# Reading a minibinder's interface with a DUF1835 protein

The starting design is a 68-residue minibinder, modelled with its second and third helices and its tail lying against a DUF1835 domain-containing protein from Enterobacter hormaechei.

Target sequence: MKKIRHVCQAGTAAERVHALTGGDVLAIADDASVGPLHDIDLPVPRLRAAFWEAVFNGDPDMAGMDWHRELGQIRYQLSILLREGDEIVIWAGHHPTEQLLRRRIHGWLQDISTPVYEVQCSTG

Starting design: MKKTLKELYKEMKKAKSDDEVYDYYMQITKLFLKNGISNKEDKKIFIKALKYKEDYMVLAAAYKYLKQ

On the second helix, binder D19 hydrogen-bonds to target H94 and H95, binder Y22 to target S33 and T97, and binder Y25 to target D31. Binder F32, L33, I37, F46, I47 and L50 cover a hydrophobic patch formed by target F51, W52, V55 and F56. Binder K53 makes a salt bridge with target D31, and the tail runs past target A13, R16 and L20.

Every structure and outcome here is a computed prediction, with no laboratory measurement behind it. Each mutant is compared with the parent sequence, the best design up to that point.

## Y to H at position 22, K to M at position 43, L to W at position 59

If we introduce these replacements, should we expect the binder to improve?

Prediction: No, expect a steep decline. The mutant has no reliable placement on the target. In the parent sequence, Y22 reaches target S33 and T97 while resting on H95 and P96, which the shorter histidine may not manage. Methionine cannot make binder K43's hydrogen bonds to the backbone of target A54 and N57. Binder L59 only grazes target T12 and A13. Any of the three could be responsible.

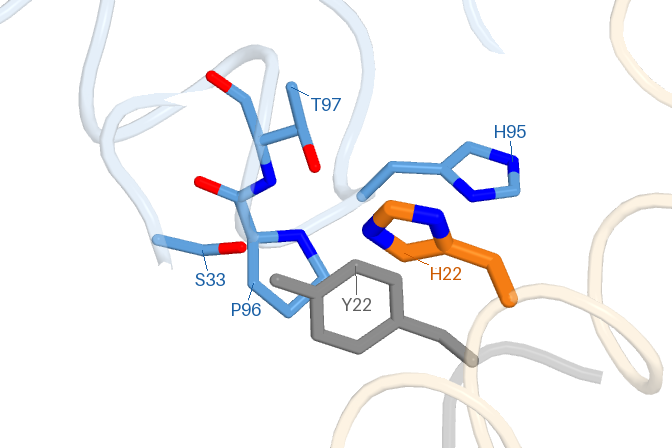
Y to H at position 22 near target S33, H95, P96 and T97, with the old side chain gray, the new one orange and target residues blue. Dashes in these pictures mark polar contacts in a single prediction; the text counts only contacts that most of the models share.

## D to Y at position 18, I to V at position 37, Y to R at position 65

How does this trio change binding to the target?

Prediction: It erodes binding, and the pose becomes uncertain. In the parent sequence, D18 lies against target H95, I37 against target F51 and A54, and Y65 against target V119. Shortening one hydrophobic side chain and putting a charge in place of another could loosen the packing, but the effects cannot be separated.

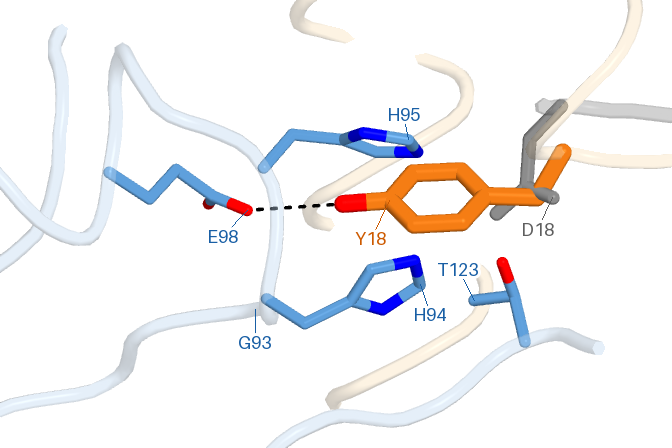
D to Y at position 18 beside target H94, H95 and T123.

## Y to I at position 25

Does this replacement bring stronger binding than the parent sequence has?

Prediction: No, binding weakens greatly. Binder Y25 hydrogen-bonds to target D31 and leans on V34, whereas the mutant finds no convincing pose. Isoleucine is hydrophobic but lacks the hydroxyl and the reach, suggesting that grease alone is insufficient here.

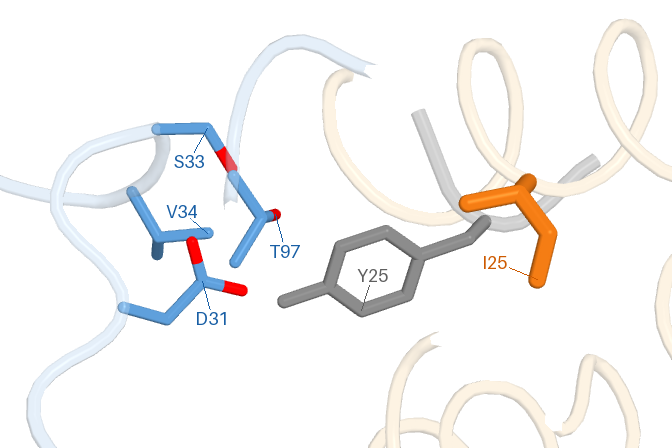
Y to I at position 25, laid onto the parent's pose near target D31 and V34.

## K to M at position 43, Y to K at position 63, Y to F at position 65

Should we expect these replacements to improve the binder?

Prediction: No, expect a large decline, with no dependable pose. Binder position 43 again loses its hydrogen-bond donor. Binder Y63 rests on target R16, where a lysine might be repelled, while phenylalanine keeps the ring that binder Y65 lays on target V119. No single cause is isolated.

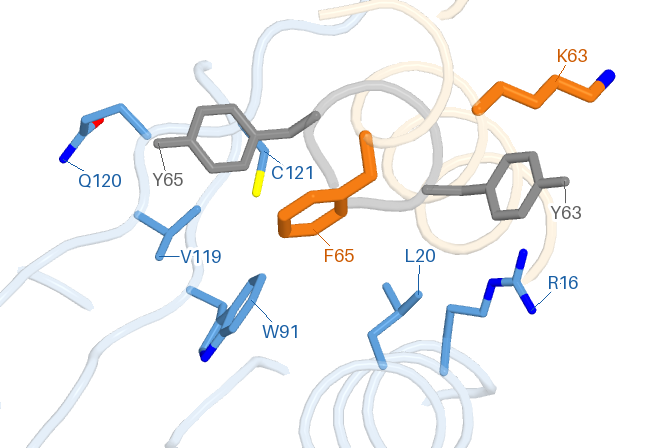
Y to F at position 65 and Y to K at position 63, laid onto the parent's pose near target R16 and V119.

## F to Y at position 32, K to E at position 43, A to T at position 62

What do these replacements do to binding?

Prediction: They erode it severely, leaving the binder's placement unresolved. Binder F32 and K43 both touch target V55, while binder A62 has no steady partner. Glutamate probably suits position 43 poorly, since backbone carbonyls need a donor, though the other replacements may contribute.

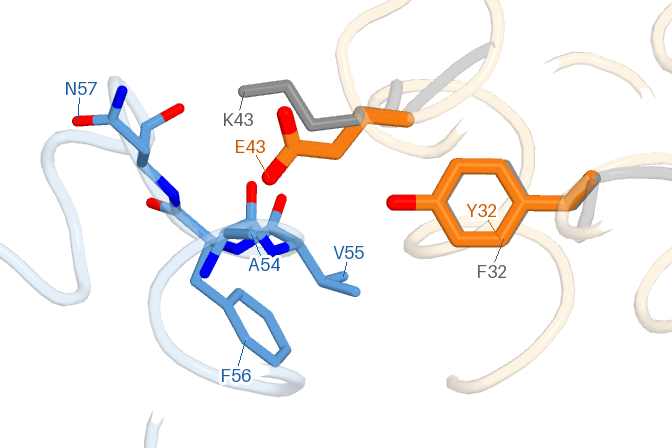
K to E at position 43 and F to Y at position 32, laid onto the parent's pose near target A54, V55 and N57.

## L to Y at position 66

Does tyrosine here give stronger binding?

Prediction: No, binding roughly matches the parent sequence, which is kept. Both side chains rest on target L20, so the ring seems to offer nothing that leucine does not.

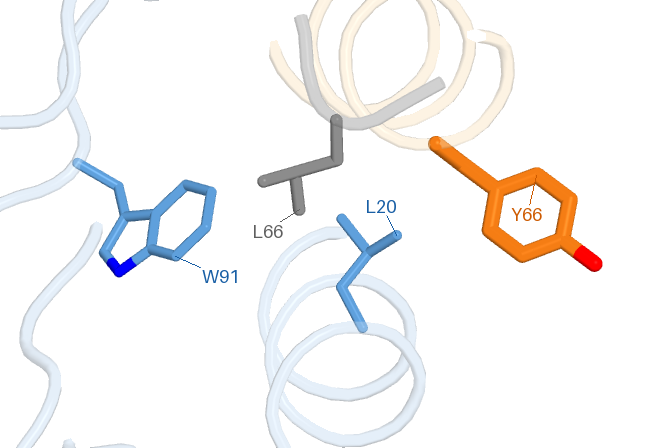
L to Y at position 66 beside target L20 and W91.

## F to Y at position 32

If we introduce this replacement alone, should the binder improve?

Prediction: No, expect a decline. Binder F32 sits against target V55, and with tyrosine the pose is doubtful. The only addition is a hydroxyl, which may be costly to bury against a nonpolar surface.

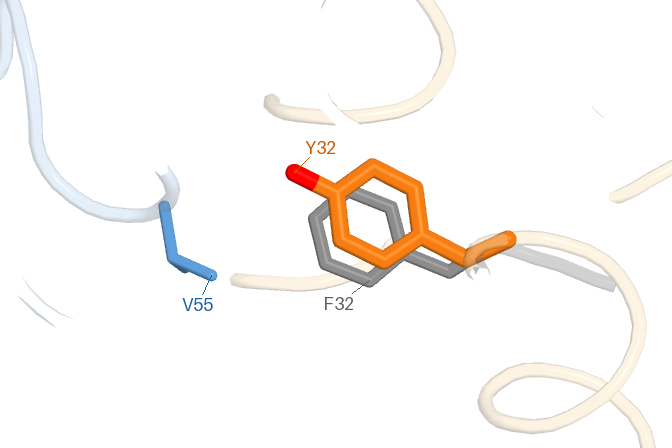
F to Y at position 32 beside target V55.

## F to Q at position 32

How does glutamine at this position change binding?

Prediction: It erodes binding sharply, and no trustworthy pose emerges. Glutamine gives up the ring that covers target V55 and adds a polar amide. Together with the milder loss for tyrosine, this suggests that the position needs nonpolar bulk.

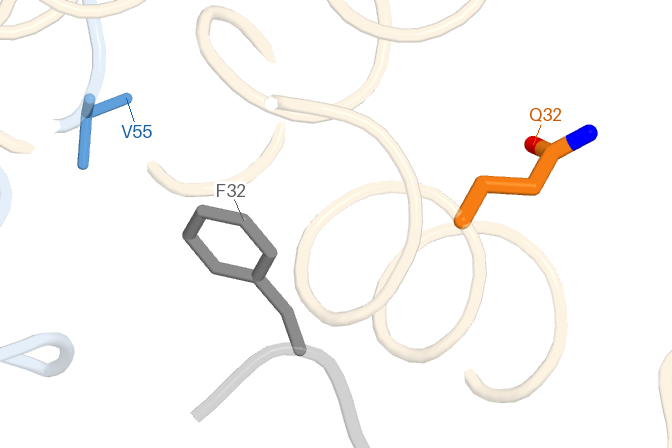
F to Q at position 32, laid onto the parent's pose beside target V55.

## K to H at position 64

Does histidine here strengthen binding?

Prediction: No, binding is about the same. Binder K64 has no lasting contact, and histidine merely brushes target S122. Binder F46 also picks up target V34, to no evident benefit, and the parent sequence stays.

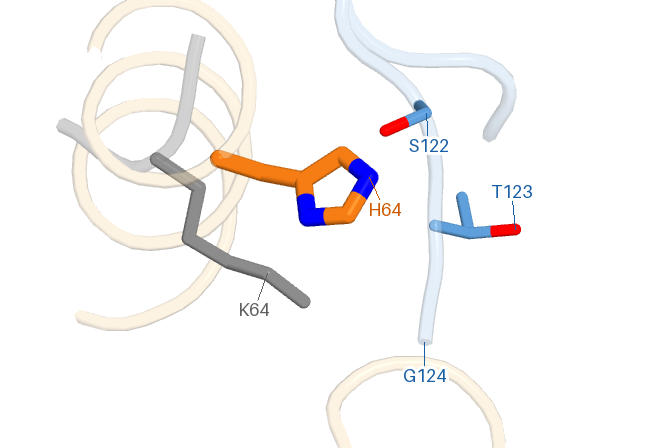
K to H at position 64 near target S122, T123 and G124.

## D to N at position 19, K to I at position 43, D to K at position 55

With these replacements, should we expect a better binder?

Prediction: No, expect a major decline and no settled pose. Asparagine removes the charge from binder D19, the partner of target H94 and H95. Binder D55 scarcely reaches target T12. Isoleucine cannot donate binder K43's hydrogen bonds, a recurring suspect that is still entangled with other changes.

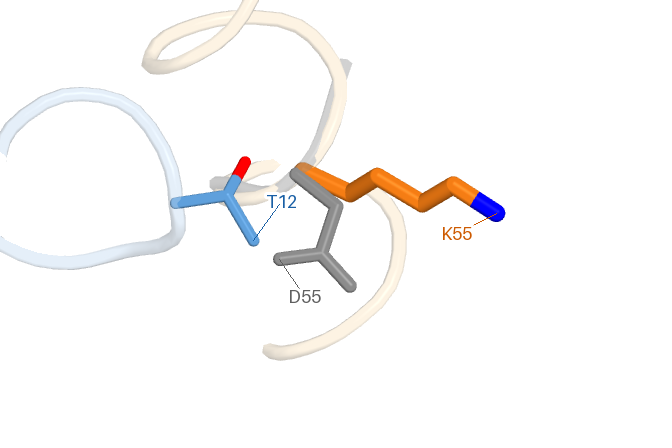
D to K at position 55, laid onto the parent's pose near target T12.

## L to I at position 50, M to Y at position 57, A to F at position 61

What effect does this set have on binding?

Prediction: It erodes binding, and the model cannot place the mutant with confidence. In the parent sequence, L50 meets target W52 and F56, M57 meets target H95, and A61 meets target C121. Altered branching and two new rings may fit these spots badly, but their shares are unknown.

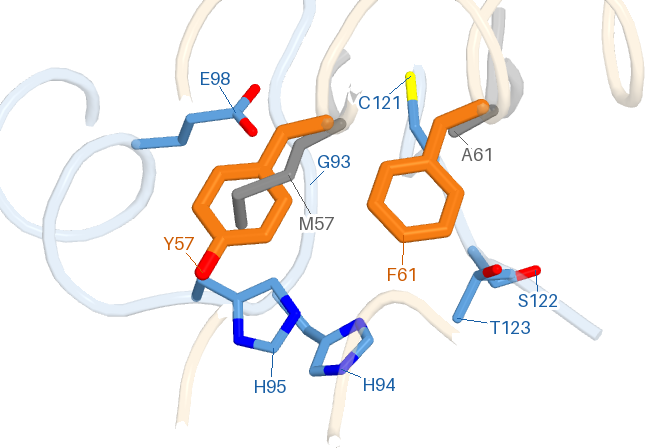
M to Y at position 57 and A to F at position 61 near target H95 and C121.

## A to F at position 62

Does this replacement bring stronger binding?

Prediction: Yes, stronger binding results, and the mutant becomes the parent sequence. Alanine makes no consistent contact, whereas phenylalanine reaches target A13, R16, V17 and L20. The ring probably helps by covering an underused, largely nonpolar surface.

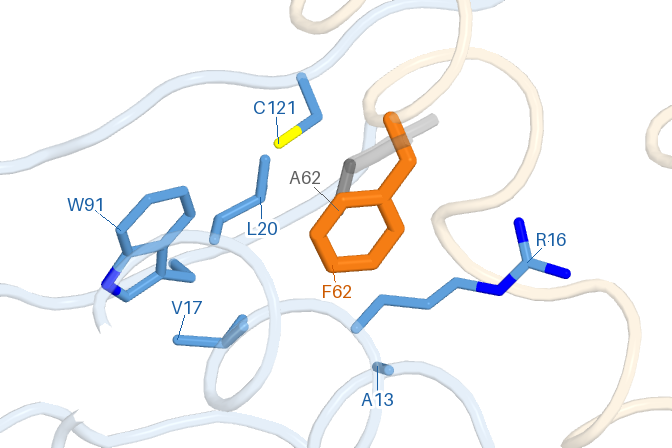
A to F at position 62 among target A13, R16, V17 and L20.

## V to G at position 58

If we introduce glycine here, should we expect improvement?

Prediction: No, expect a steep decline, with the pose in doubt. Binder V58 rests on target A13. Glycine removes that side chain and adds flexibility, apparently with nothing in this sequence to compensate.

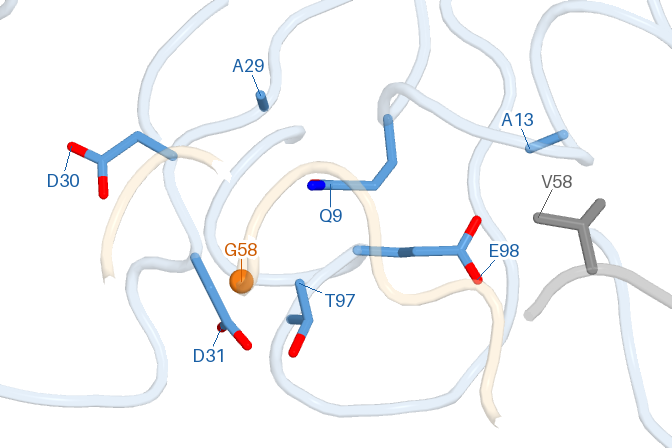
V to G at position 58, laid onto the parent's pose near target A13.

## V to G at position 58, L to Y at position 59, A to F at position 60

How do these neighboring replacements change binding?

Prediction: They boost it greatly, and all three enter the parent sequence. The pose shifts. Binder G58 trades target A13 for a backbone-to-backbone hydrogen bond with T12. Binder position 59, which only skims target R16 as leucine, now lies against Q9, T97 and E98 and hydrogen-bonds to H95 and E98. Binder position 60 leaves target T123 to rest on A10 and G11, pairing backbones with A10. Binder F62 gains target W52.

Since glycine alone is predicted to hurt, context matters: its flexibility may pay only when its neighbors can anchor the new arrangement.

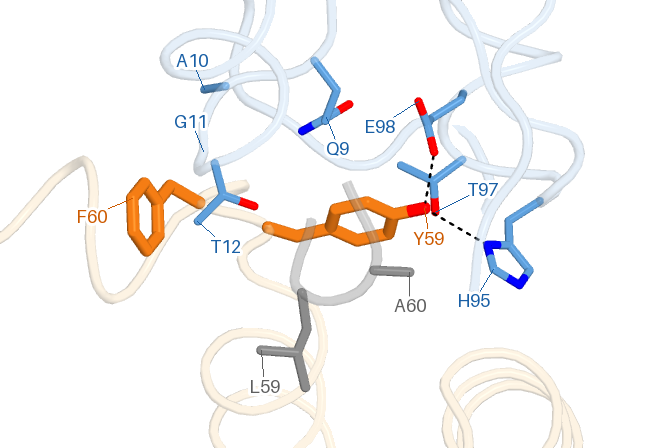
L to Y at position 59 and A to F at position 60 near target Q9, A10, H95 and E98, with the old binder laid onto the new pose.

## K to R at position 43, F to A at position 60, Y to M at position 65

Do these replacements give stronger binding than the parent sequence?

Prediction: Yes, binding strengthens, and all three are carried forward. Arginine remains a donor and bonds to the backbone of target A54 and N57, where the current parent's lysine reaches only A54. Binder A60 loses target G11 but keeps the backbone bond to A10, so that bond needs no ring. Binder position 65 moves from target A29 to target M62, M65, W67 and E70, a mostly hydrophobic group suited to flexible methionine. The credit cannot be divided.

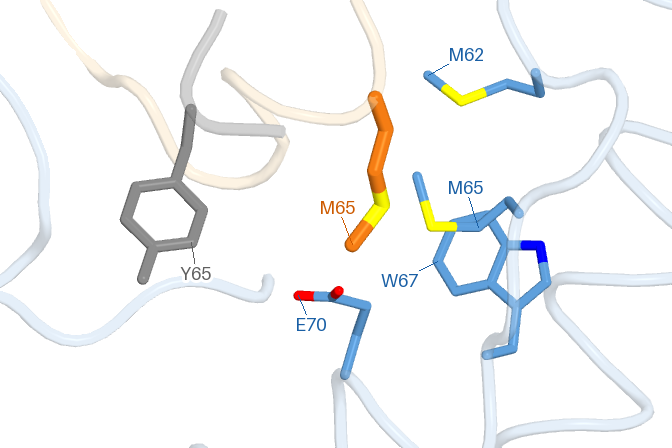
Y to M at position 65 among target M62, M65, W67 and E70, with the old binder laid onto the new pose.

## D to E at position 18, D to N at position 19, I to V at position 47

If we make these replacements, should the binder improve?

Prediction: No, expect a decline. Binder position 18 stays peripheral, but N19 keeps only the hydrogen bond to target H94, losing H95. The smaller V47 retains target V55 and F56 but loses D59. Binder Y22 also lets go of target S33, and binder I37 of target A54 and V55. These losses plausibly add up.

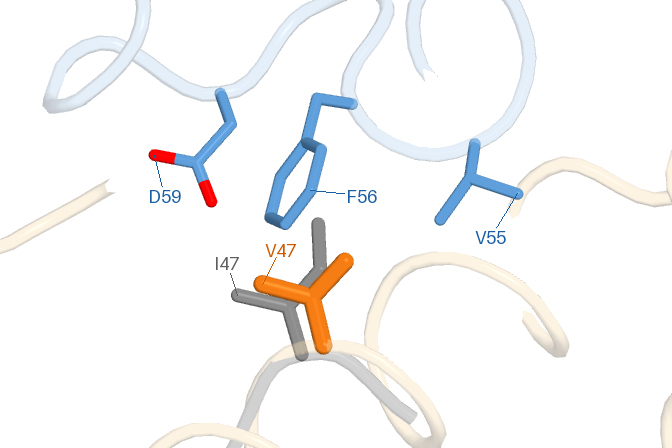
I to V at position 47 beside target V55, F56 and D59.

## What this target asks of a binder

The best design carries K to R at position 43, V to G at position 58, L to Y at position 59, A to F at position 62 and Y to M at position 65. It has a confidently modelled interface and is predicted to bind far better than the start.

Final design: MKKTLKELYKEMKKAKSDDEVYDYYMQITKLFLKNGISNKEDRKIFIKALKYKEDYMGYAAFYKMLKQ

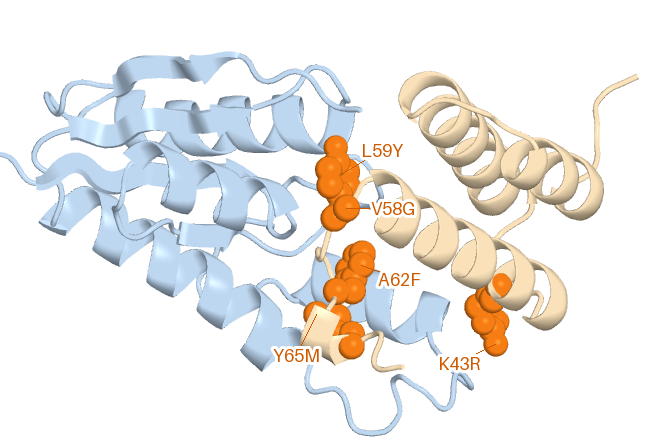
The whole final complex, with the target pale blue, the binder pale orange and side chains that differ from the start as orange spheres.

The predictions favor a hydrophobic center, with binder F32, F46, I47 and L50 over target V55 and F56. Around it, they favor polar partners: binder D19 for target H94 and H95, binder Y22 for target S33 and T97, binder Y25 and K53 for target D31, and a long, positive donor at binder position 43.

In the tail, the favored design bonds the backbone of binder G58, A60 and A61 to target T12, A10 and D30, with binder Y59 reaching target E98. Binder F62 now lies by target D30, D31, W52 and W67, away from its first site, and binder M65 joins target M62, M65 and W67.

The predictions argue against polar groups at binder position 32, isoleucine at 25, and glycine at 58 without its accompanying changes. Less certainly, because these replacements come only in groups, they discourage removing the donor at 43 or the charge at 19.